Biochemist: What surface of the target does this antibody Fv cover?

Structural biologist: A patch of bacterial large ribosomal subunit protein uL23 that combines a stretch near the N-terminus with the C-terminal end, mixing charged and hydrophobic side chains with exposed backbone. All structures and binding outcomes here are computed predictions, not measurements.

Biochemist: Numbering runs sequentially along each chain.

The target is: MPSNRDIILQPVISEKSVRLKEQNKYVFKVDWNANSTEIGKSIEERFKTKVVKVNIIKMPGKKKSLGRYSGKTAHWKKAIVTLKKGEKIKELENI

The starting antibody is: VH: QVQLQQSGPRLVRPSQTLSLTCAISGDSVTDNNIFWSWIRQSPSRGLEWLGRTLFQNPSLNDYAVSVKSRITVNPDTSRNQFTLQLNSVTPEDTALYYCARRRVSTAYFDIWGQGTLVTVSS VL: QSALTQPASVSGSPGQSITISCTGTSSDGVDLDFLSWYQQHPDKAPKVLLYEASRRPSGVSSRFSGSKSGNTASLTISGLQAEDQADYHCSSRLGKKQWVFGGGTKLTVL

In silico complex, binder last:
Amino acid sequence: MPSNRDIILQPVISEKSVRLKEQNKYVFKVDWNANSTEIGKSIEERFKTKVVKVNIIKMPGKKKSLGRYSGKTAHWKKAIVTLKKGEKIKELENI
Amino acid sequence: QVQLQQSGPRLVRPSQTLSLTCAISGDSVTDNNIFWSWIRQSPSRGLEWLGRTLFQNPSLNDYAVSVKSRITVNPDTSRNQFTLQLNSVTPEDTALYYCARRRVSTAYFDIWGQGTLVTVSS
Amino acid sequence: QSALTQPASVSGSPGQSITISCTGTSSDGVDLDFLSWYQQHPDKAPKVLLYEASRRPSGVSSRFSGSKSGNTASLTISGLQAEDQADYHCSSRLGKKQWVFGGGTKLTVL
Repeated sequence: MPSNRDIILQPVISEKSVRLKEQNKYVFKVDWNANSTEIGKSIEERFKTKVVKVNIIKMPGKKKSLGRYSGKTAHWKKAIVTLKKGEKIKELENI
Repeated sequence: QVQLQQSGPRLVRPSQTLSLTCAISGDSVTDNNIFWSWIRQSPSRGLEWLGRTLFQNPSLNDYAVSVKSRITVNPDTSRNQFTLQLNSVTPEDTALYYCARRRVSTAYFDIWGQGTLVTVSS
Repeated sequence: QSALTQPASVSGSPGQSITISCTGTSSDGVDLDFLSWYQQHPDKAPKVLLYEASRRPSGVSSRFSGSKSGNTASLTISGLQAEDQADYHCSSRLGKKQWVFGGGTKLTVL
């Protein structure tokens, strides 16, 4: 592919995201420009599963100082993906 | 290239604490996508998984039921290493100890240390 | 006693195929969908051969294949070679967060 646009960048691993797995919800960092349809389709293709809902959350950058200069880290997009009842993402079942 | 280099004593007396160190090169003990793990091997019990640590999310640490009351795995970010501590050892803790890497998304241990043979005897 | 059972030893001649079994049940908490196989030569650490019962990591010879049926996973080594003489271990998730290894199988190449 001449454009390697990865929509699903990495899973978000935290205490909160592990608790969300109990509700059949999986949390990912995703491409900033991806919409919920693209995210859902990408999850279904990559993990061979069925997605019923994608909630998108735009995360602000964190404030960061470099000596006398101040700035923010990049903003990023979080997706909370709800799977069809009975579906799982096998790659995240070993956490 | 990722390598795990182990160090620690070869002889430990019963009732003492066994302490082993695994130094990581080519990777980071703080990586939130990696469980850093300990596994031991003995003739009578074969390979036994002992436990794991995830530095950024310690609530996801876990230990084998058989040793859970006696074991601690401690990451050390300044030296990029992690340590196994096993308290109150008995001769049944005599084994070849391995550290190992498992990515959080996999069900296998892909990188192993060279092993440290520890004998527990008086 | 491990929740995964392997034969203690198997043997074969060069060029033959051999199979090593690994048996575990879901009632004991074993999920063979997460089963892996390791090869271990003397004085060496284990090296992963297969994961998810049958998937092969990059760099592992296609002579190593895996399958599962019922409560048993199988490692098959085709075209047996002298350097295949080693110990072979299966491993799987036990319950949600625990891990278990089989007792190991010593393969002798005759």

What does heavy-chain Ala107Val do in CDR-H3?

Structural biologist: The modelled interaction gets weaker. Alanine only grazes target Asn94, and the valine variant has no reliable pose, so the cause is unclear.

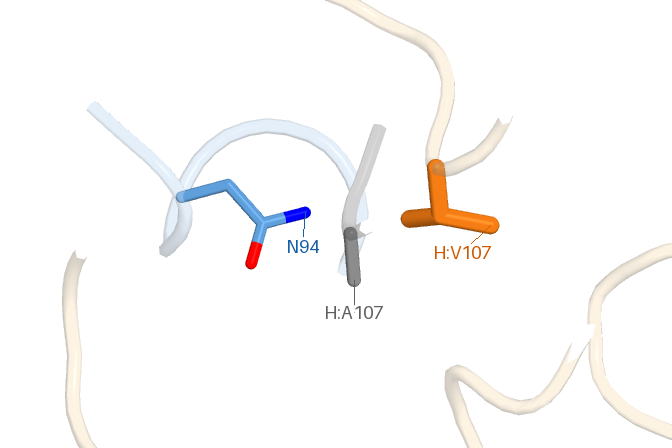
Heavy-chain Ala107Val near target Asn94, with the old side chain gray, the new one orange and target residues blue. These views use one predicted model apiece and draw its polar contacts as dashes; the text counts only contacts that most of the models share.

Biochemist: And heavy-chain Phe35Tyr in CDR-H1?

Structural biologist: The modelled interface deteriorates. Phenylalanine rests against target Ile95. Tyrosine's placement is uncertain, but its hydroxyl may suit that hydrophobic neighbour poorly.

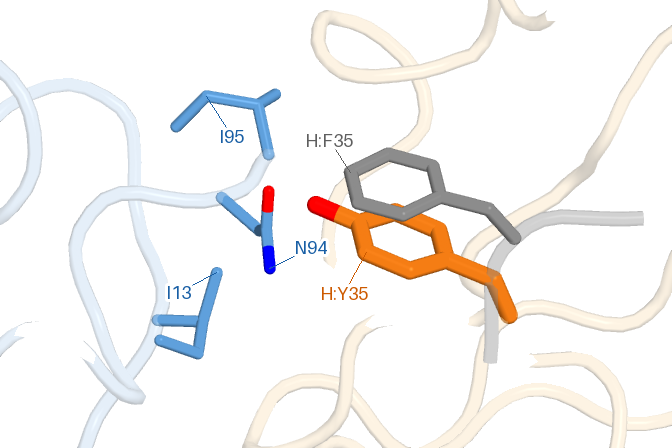
Heavy-chain Phe35Tyr with target Ile13, Asn94 and Ile95.

Biochemist: How about heavy-chain Asn57Gln in CDR-H2?

Structural biologist: It is predicted to bind more weakly. Asparagine hydrogen-bonds to the target's Ile13 backbone and touches Ser14. No dependable pose emerges; glutamine's extra carbon may misalign the amide.

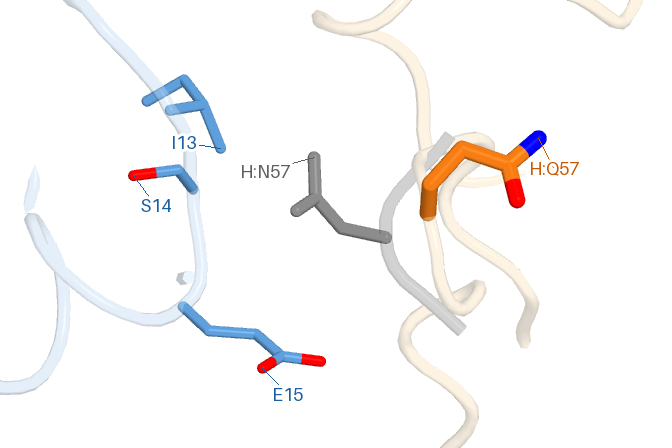
Heavy-chain Asn57Gln overlaid on the earlier pose, with target Ile13, Ser14 and Glu15.

Biochemist: What follows from heavy-chain Asn32Leu in CDR-H1?

Structural biologist: A weaker modelled interaction. This asparagine also hydrogen-bonds to the target's Ile13 backbone. Leucine's side chain cannot, a plausible cause, though its pose is unresolved.

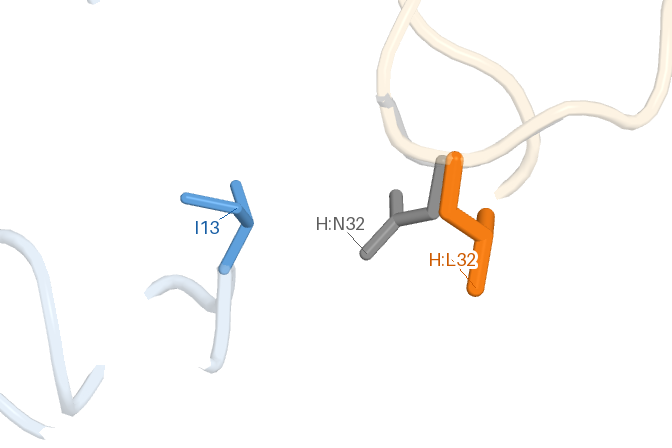
Heavy-chain Asn32Leu overlaid on the earlier pose, beside target Ile13.

Biochemist: And light-chain Trp99Met in CDR-L3?

Structural biologist: The modelled interaction gets much stronger, and this becomes the template, the best design so far, on which trials build. Tryptophan lies against target Asn94, whereas methionine has no lasting contact, and the pose shifts. Light-chain Asp31 gains a salt bridge with target Lys90, light-chain Phe34 meets target Glu91, and heavy-chain Asn33 meets target Gln10. Heavy-chain contacts with target Ser14, Glu15 and Ile95 are lost. Removing the bulky ring may let the antibody settle differently.

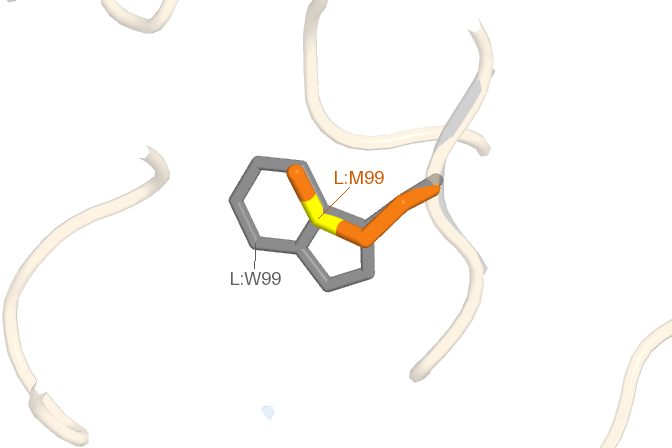
Light-chain Trp99Met, with the old binder overlaid on the new pose.

Biochemist: What about light-chain Lys96Asn in the same loop?

Structural biologist: The modelled interface deteriorates. Lysine leans on target Asn94, while the shorter asparagine holds no contact. Neighbouring light-chain Lys97 also trades its backbone hydrogen bond with that residue for packing, suggesting a looser grip.

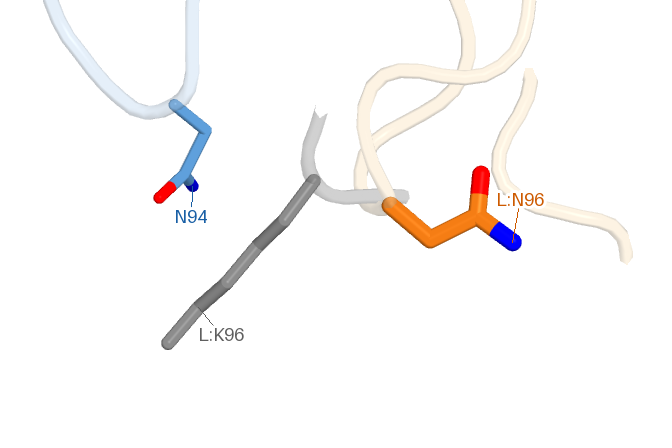
Light-chain Lys96Asn beside target Asn94.

Biochemist: How does light-chain Phe34Tyr fare in CDR-L1?

Structural biologist: It is predicted to bind far more weakly. Phenylalanine lies against target Lys90 and Glu91. The variant cannot be placed reliably; perhaps there is no room for a hydroxyl.

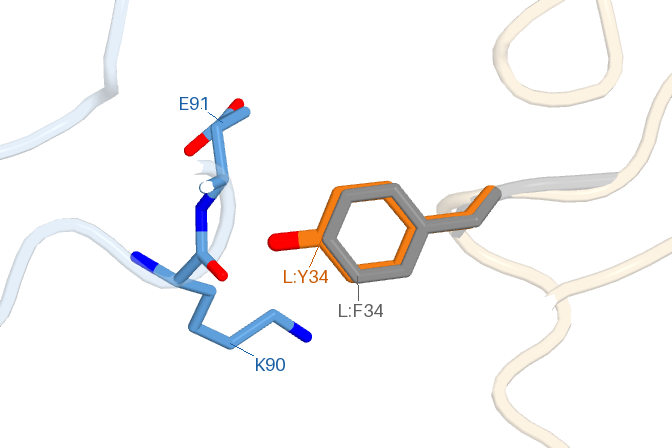
Light-chain Phe34Tyr overlaid on the earlier pose, with target Lys90 and Glu91.

Biochemist: And heavy-chain Asn32Trp?

Structural biologist: The modelled interaction gets much weaker, with no trustworthy pose. A large indole probably cannot reproduce the small amide's hydrogen bond to the target's Ile13 backbone.

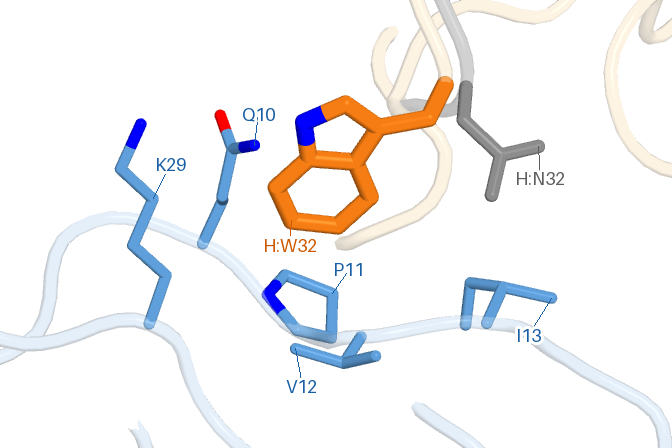
Heavy-chain Asn32Trp overlaid on the earlier pose, near target Gln10, Pro11 and Ile13.

Biochemist: What happens with heavy-chain Asn57Leu?

Structural biologist: The modelled interface deteriorates sharply. In the template, asparagine touches target Ile13 and hydrogen-bonds to its backbone. Leucine's position is uncertain, but it is similar in size and nonpolar, suggesting the amide matters.

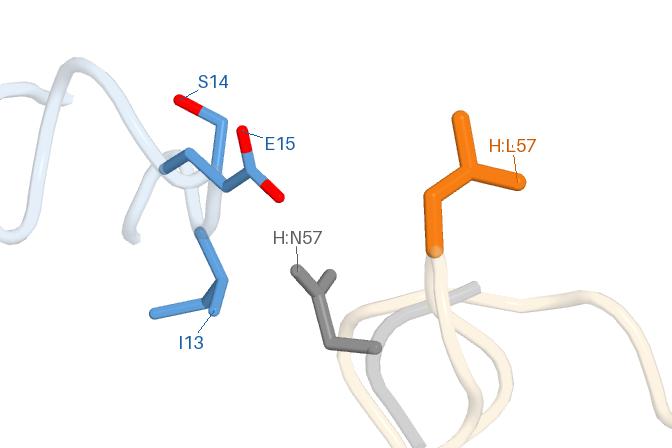
Heavy-chain Asn57Leu overlaid on the earlier pose, with target Ile13, Ser14 and Glu15.

Biochemist: And heavy-chain Val104Trp in CDR-H3?

Structural biologist: Predicted binding is far weaker. Valine sits against target Ile13. Tryptophan may be too large there, although no settled pose confirms that.

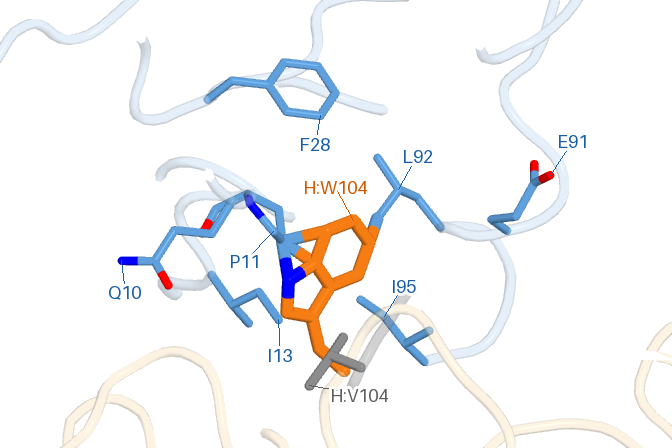
Heavy-chain Val104Trp with target Pro11, Ile13, Phe28 and Leu92.

Biochemist: What does light-chain Arg93Ile do in CDR-L3?

Structural biologist: It makes the modelled interaction much weaker. Arginine hydrogen-bonds to the target backbone at Lys90 and Glu93. The variant's geometry is unclear, but isoleucine lacks both the reach and the donors, which probably explains the loss.

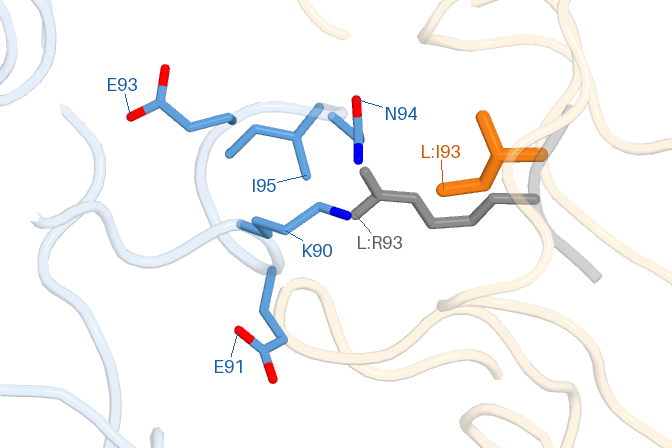
Light-chain Arg93Ile with target Lys90, Glu93 and Asn94.

Biochemist: How about heavy-chain Ala107Phe?

Structural biologist: The modelled interface improves, and the template takes this replacement. Alanine has no persistent contact, while phenylalanine reaches target Glu91 and Asn94. Heavy-chain Arg52 gains hydrogen bonds to target Asn94, and heavy-chain Phe35 regains target Ile95, though some light-chain contacts with target Glu93 and Asn94 go. The ring may span a gap that valine cannot, but the valine trial uses a different template.

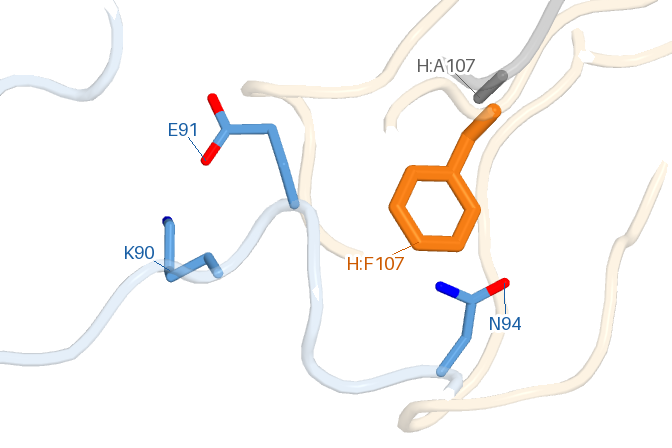
Heavy-chain Ala107Phe with target Lys90, Glu91 and Asn94.

Biochemist: And light-chain Phe34Tyr on this template?

Structural biologist: Again it is predicted to bind far more weakly, without a credible pose. The contact with target Lys90 and Glu91 seems to favor the unsubstituted ring in both settings.

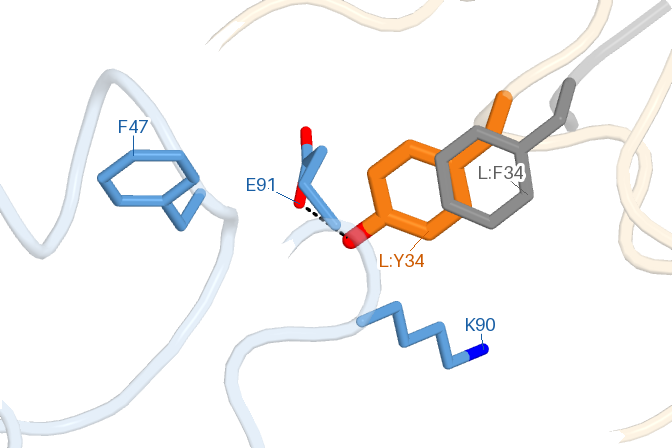
Light-chain Phe34Tyr with target Phe47, Lys90 and Glu91.

Biochemist: What about light-chain Val30Ile in CDR-L1?

Structural biologist: The modelled interface deteriorates greatly. Neither residue touches the target consistently, so the contacts do not explain it.

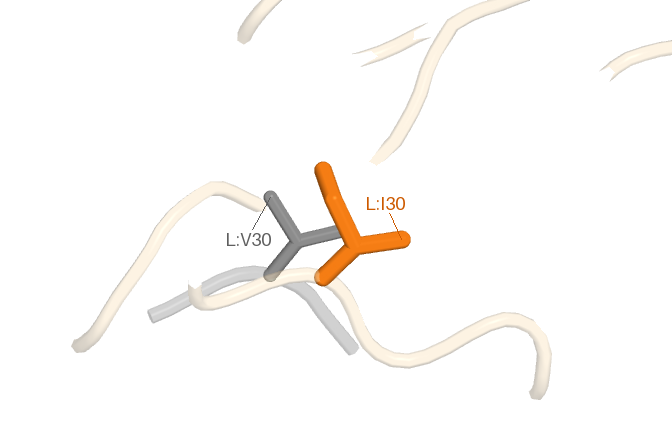
Light-chain Val30Ile, with no target residue close enough to draw.

Biochemist: And heavy-chain Ser105Leu in CDR-H3?

Structural biologist: This variant is predicted to bind more tightly and becomes the template. Serine merely brushes target Arg46, Glu91 and Leu92; leucine nestles against target Pro11, Phe47 and Leu92. Heavy-chain Val104 also reaches target Pro11, while losing a backbone hydrogen bond to target Asn94. The longer side chain plausibly covers this hydrophobic patch better.

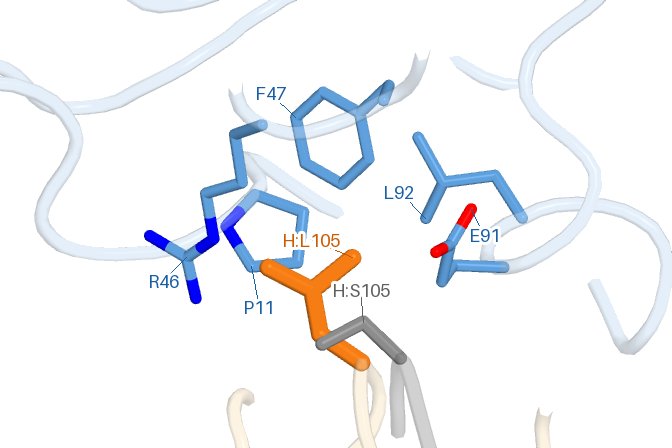
Heavy-chain Ser105Leu with target Pro11, Phe47 and Leu92.

Biochemist: How does heavy-chain Asn32Glu fare?

Structural biologist: The modelled interaction gets weaker. Glutamate hydrogen-bonds to target Gln10 instead of the Ile13 backbone, and heavy-chain Asn57 loses its hold on target Ile13 too. The new bond apparently does not compensate.

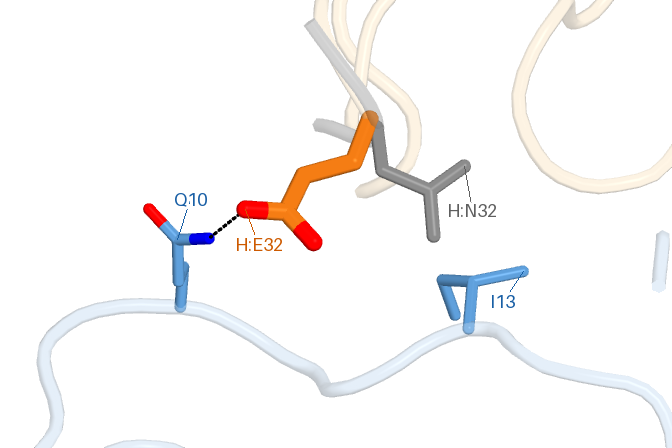
Heavy-chain Asn32Glu with target Gln10 and Ile13.

Biochemist: And heavy-chain Asn32Gly?

Structural biologist: Predicted binding is weaker. Glycine only skims target Ile13, and the backbone hydrogen bond disappears. Excess bulk therefore seems unlikely to be the whole problem at this position.

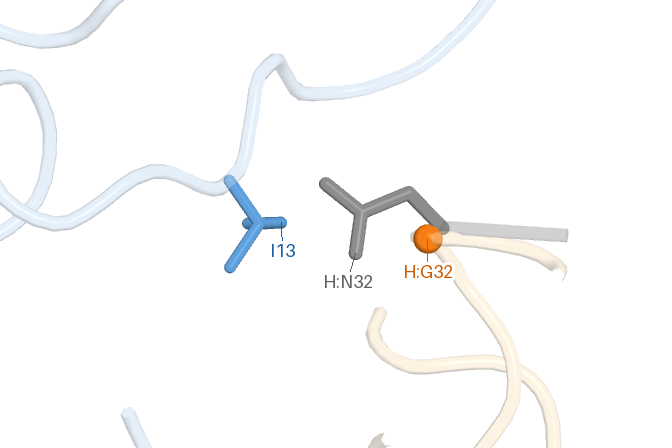
Heavy-chain Asn32Gly beside target Ile13.

Biochemist: What does heavy-chain Leu105Glu do?

Structural biologist: The modelled interaction is essentially unchanged, and the template keeps leucine. Glutamate retains contact with target Pro11 but not Phe47 or Leu92. Heavy-chain Asn57 lets go of target Ile13, while hydrogen bonds form from heavy-chain Asn33 to target Gln10 and Pro11, and from the heavy-chain Val104 backbone to target Asn94. These may offset the losses, so hydrophobicity does not appear essential here.

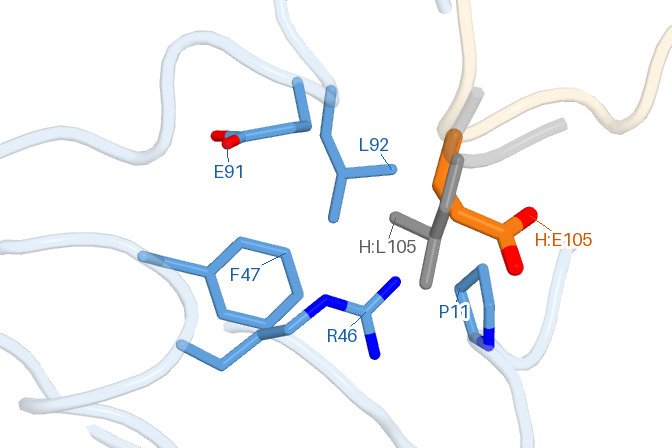
Heavy-chain Leu105Glu with target Pro11, Arg46, Phe47 and Leu92.

Biochemist: Which design comes out best overall?

Structural biologist: The one carrying light-chain Trp99Met with heavy-chain Ala107Phe and Ser105Leu. It is predicted to bind far more tightly than the start, with moderate confidence in the modelled interface.

Its sequence is: VH: QVQLQQSGPRLVRPSQTLSLTCAISGDSVTDNNIFWSWIRQSPSRGLEWLGRTLFQNPSLNDYAVSVKSRITVNPDTSRNQFTLQLNSVTPEDTALYYCARRRVLTFYFDIWGQGTLVTVSS VL: QSALTQPASVSGSPGQSITISCTGTSSDGVDLDFLSWYQQHPDKAPKVLLYEASRRPSGVSSRFSGSKSGNTASLTISGLQAEDQADYHCSSRLGKKQMVFGGGTKLTVL

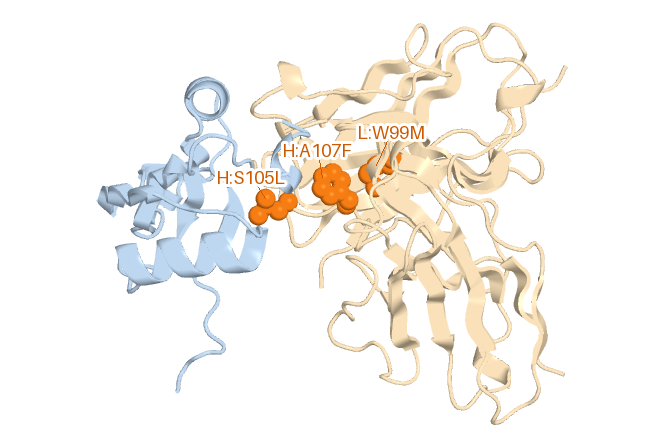
The whole final complex, with the target pale blue, the binder pale orange and side chains differing from the start as orange spheres.

Biochemist: So what does this target want from a binder?

Structural biologist: Around target Pro11 and Ile13, the predictions favor short amides at heavy-chain 32 and 57 for backbone hydrogen bonding, and compact valine at heavy-chain 104. Heavy-chain 105 seems to need enough length to reach target Pro11, with leucine and glutamate performing similarly.

Along target Lys90 to Ile95, they favor phenylalanines at heavy-chain 35 and 107 and light-chain 34 for packing, a long lysine at light-chain 96, and arginine at light-chain 93, which bonds to the target's Lys90 backbone and pairs with its Glu93. In the final model, heavy-chain Arg52 and Arg102 also hydrogen-bond to target Asn94, and light-chain Asp31 and Asp33 form salt bridges with target Lys90, though no trial tests them.

The predictions prefer methionine to tryptophan at light-chain 99. They argue against tyrosine at heavy-chain 35 or light-chain 34, tryptophan at heavy-chain 104, replacing either backbone-binding asparagine, and assuming that a residue without target contacts, such as light-chain Val30, is free to change.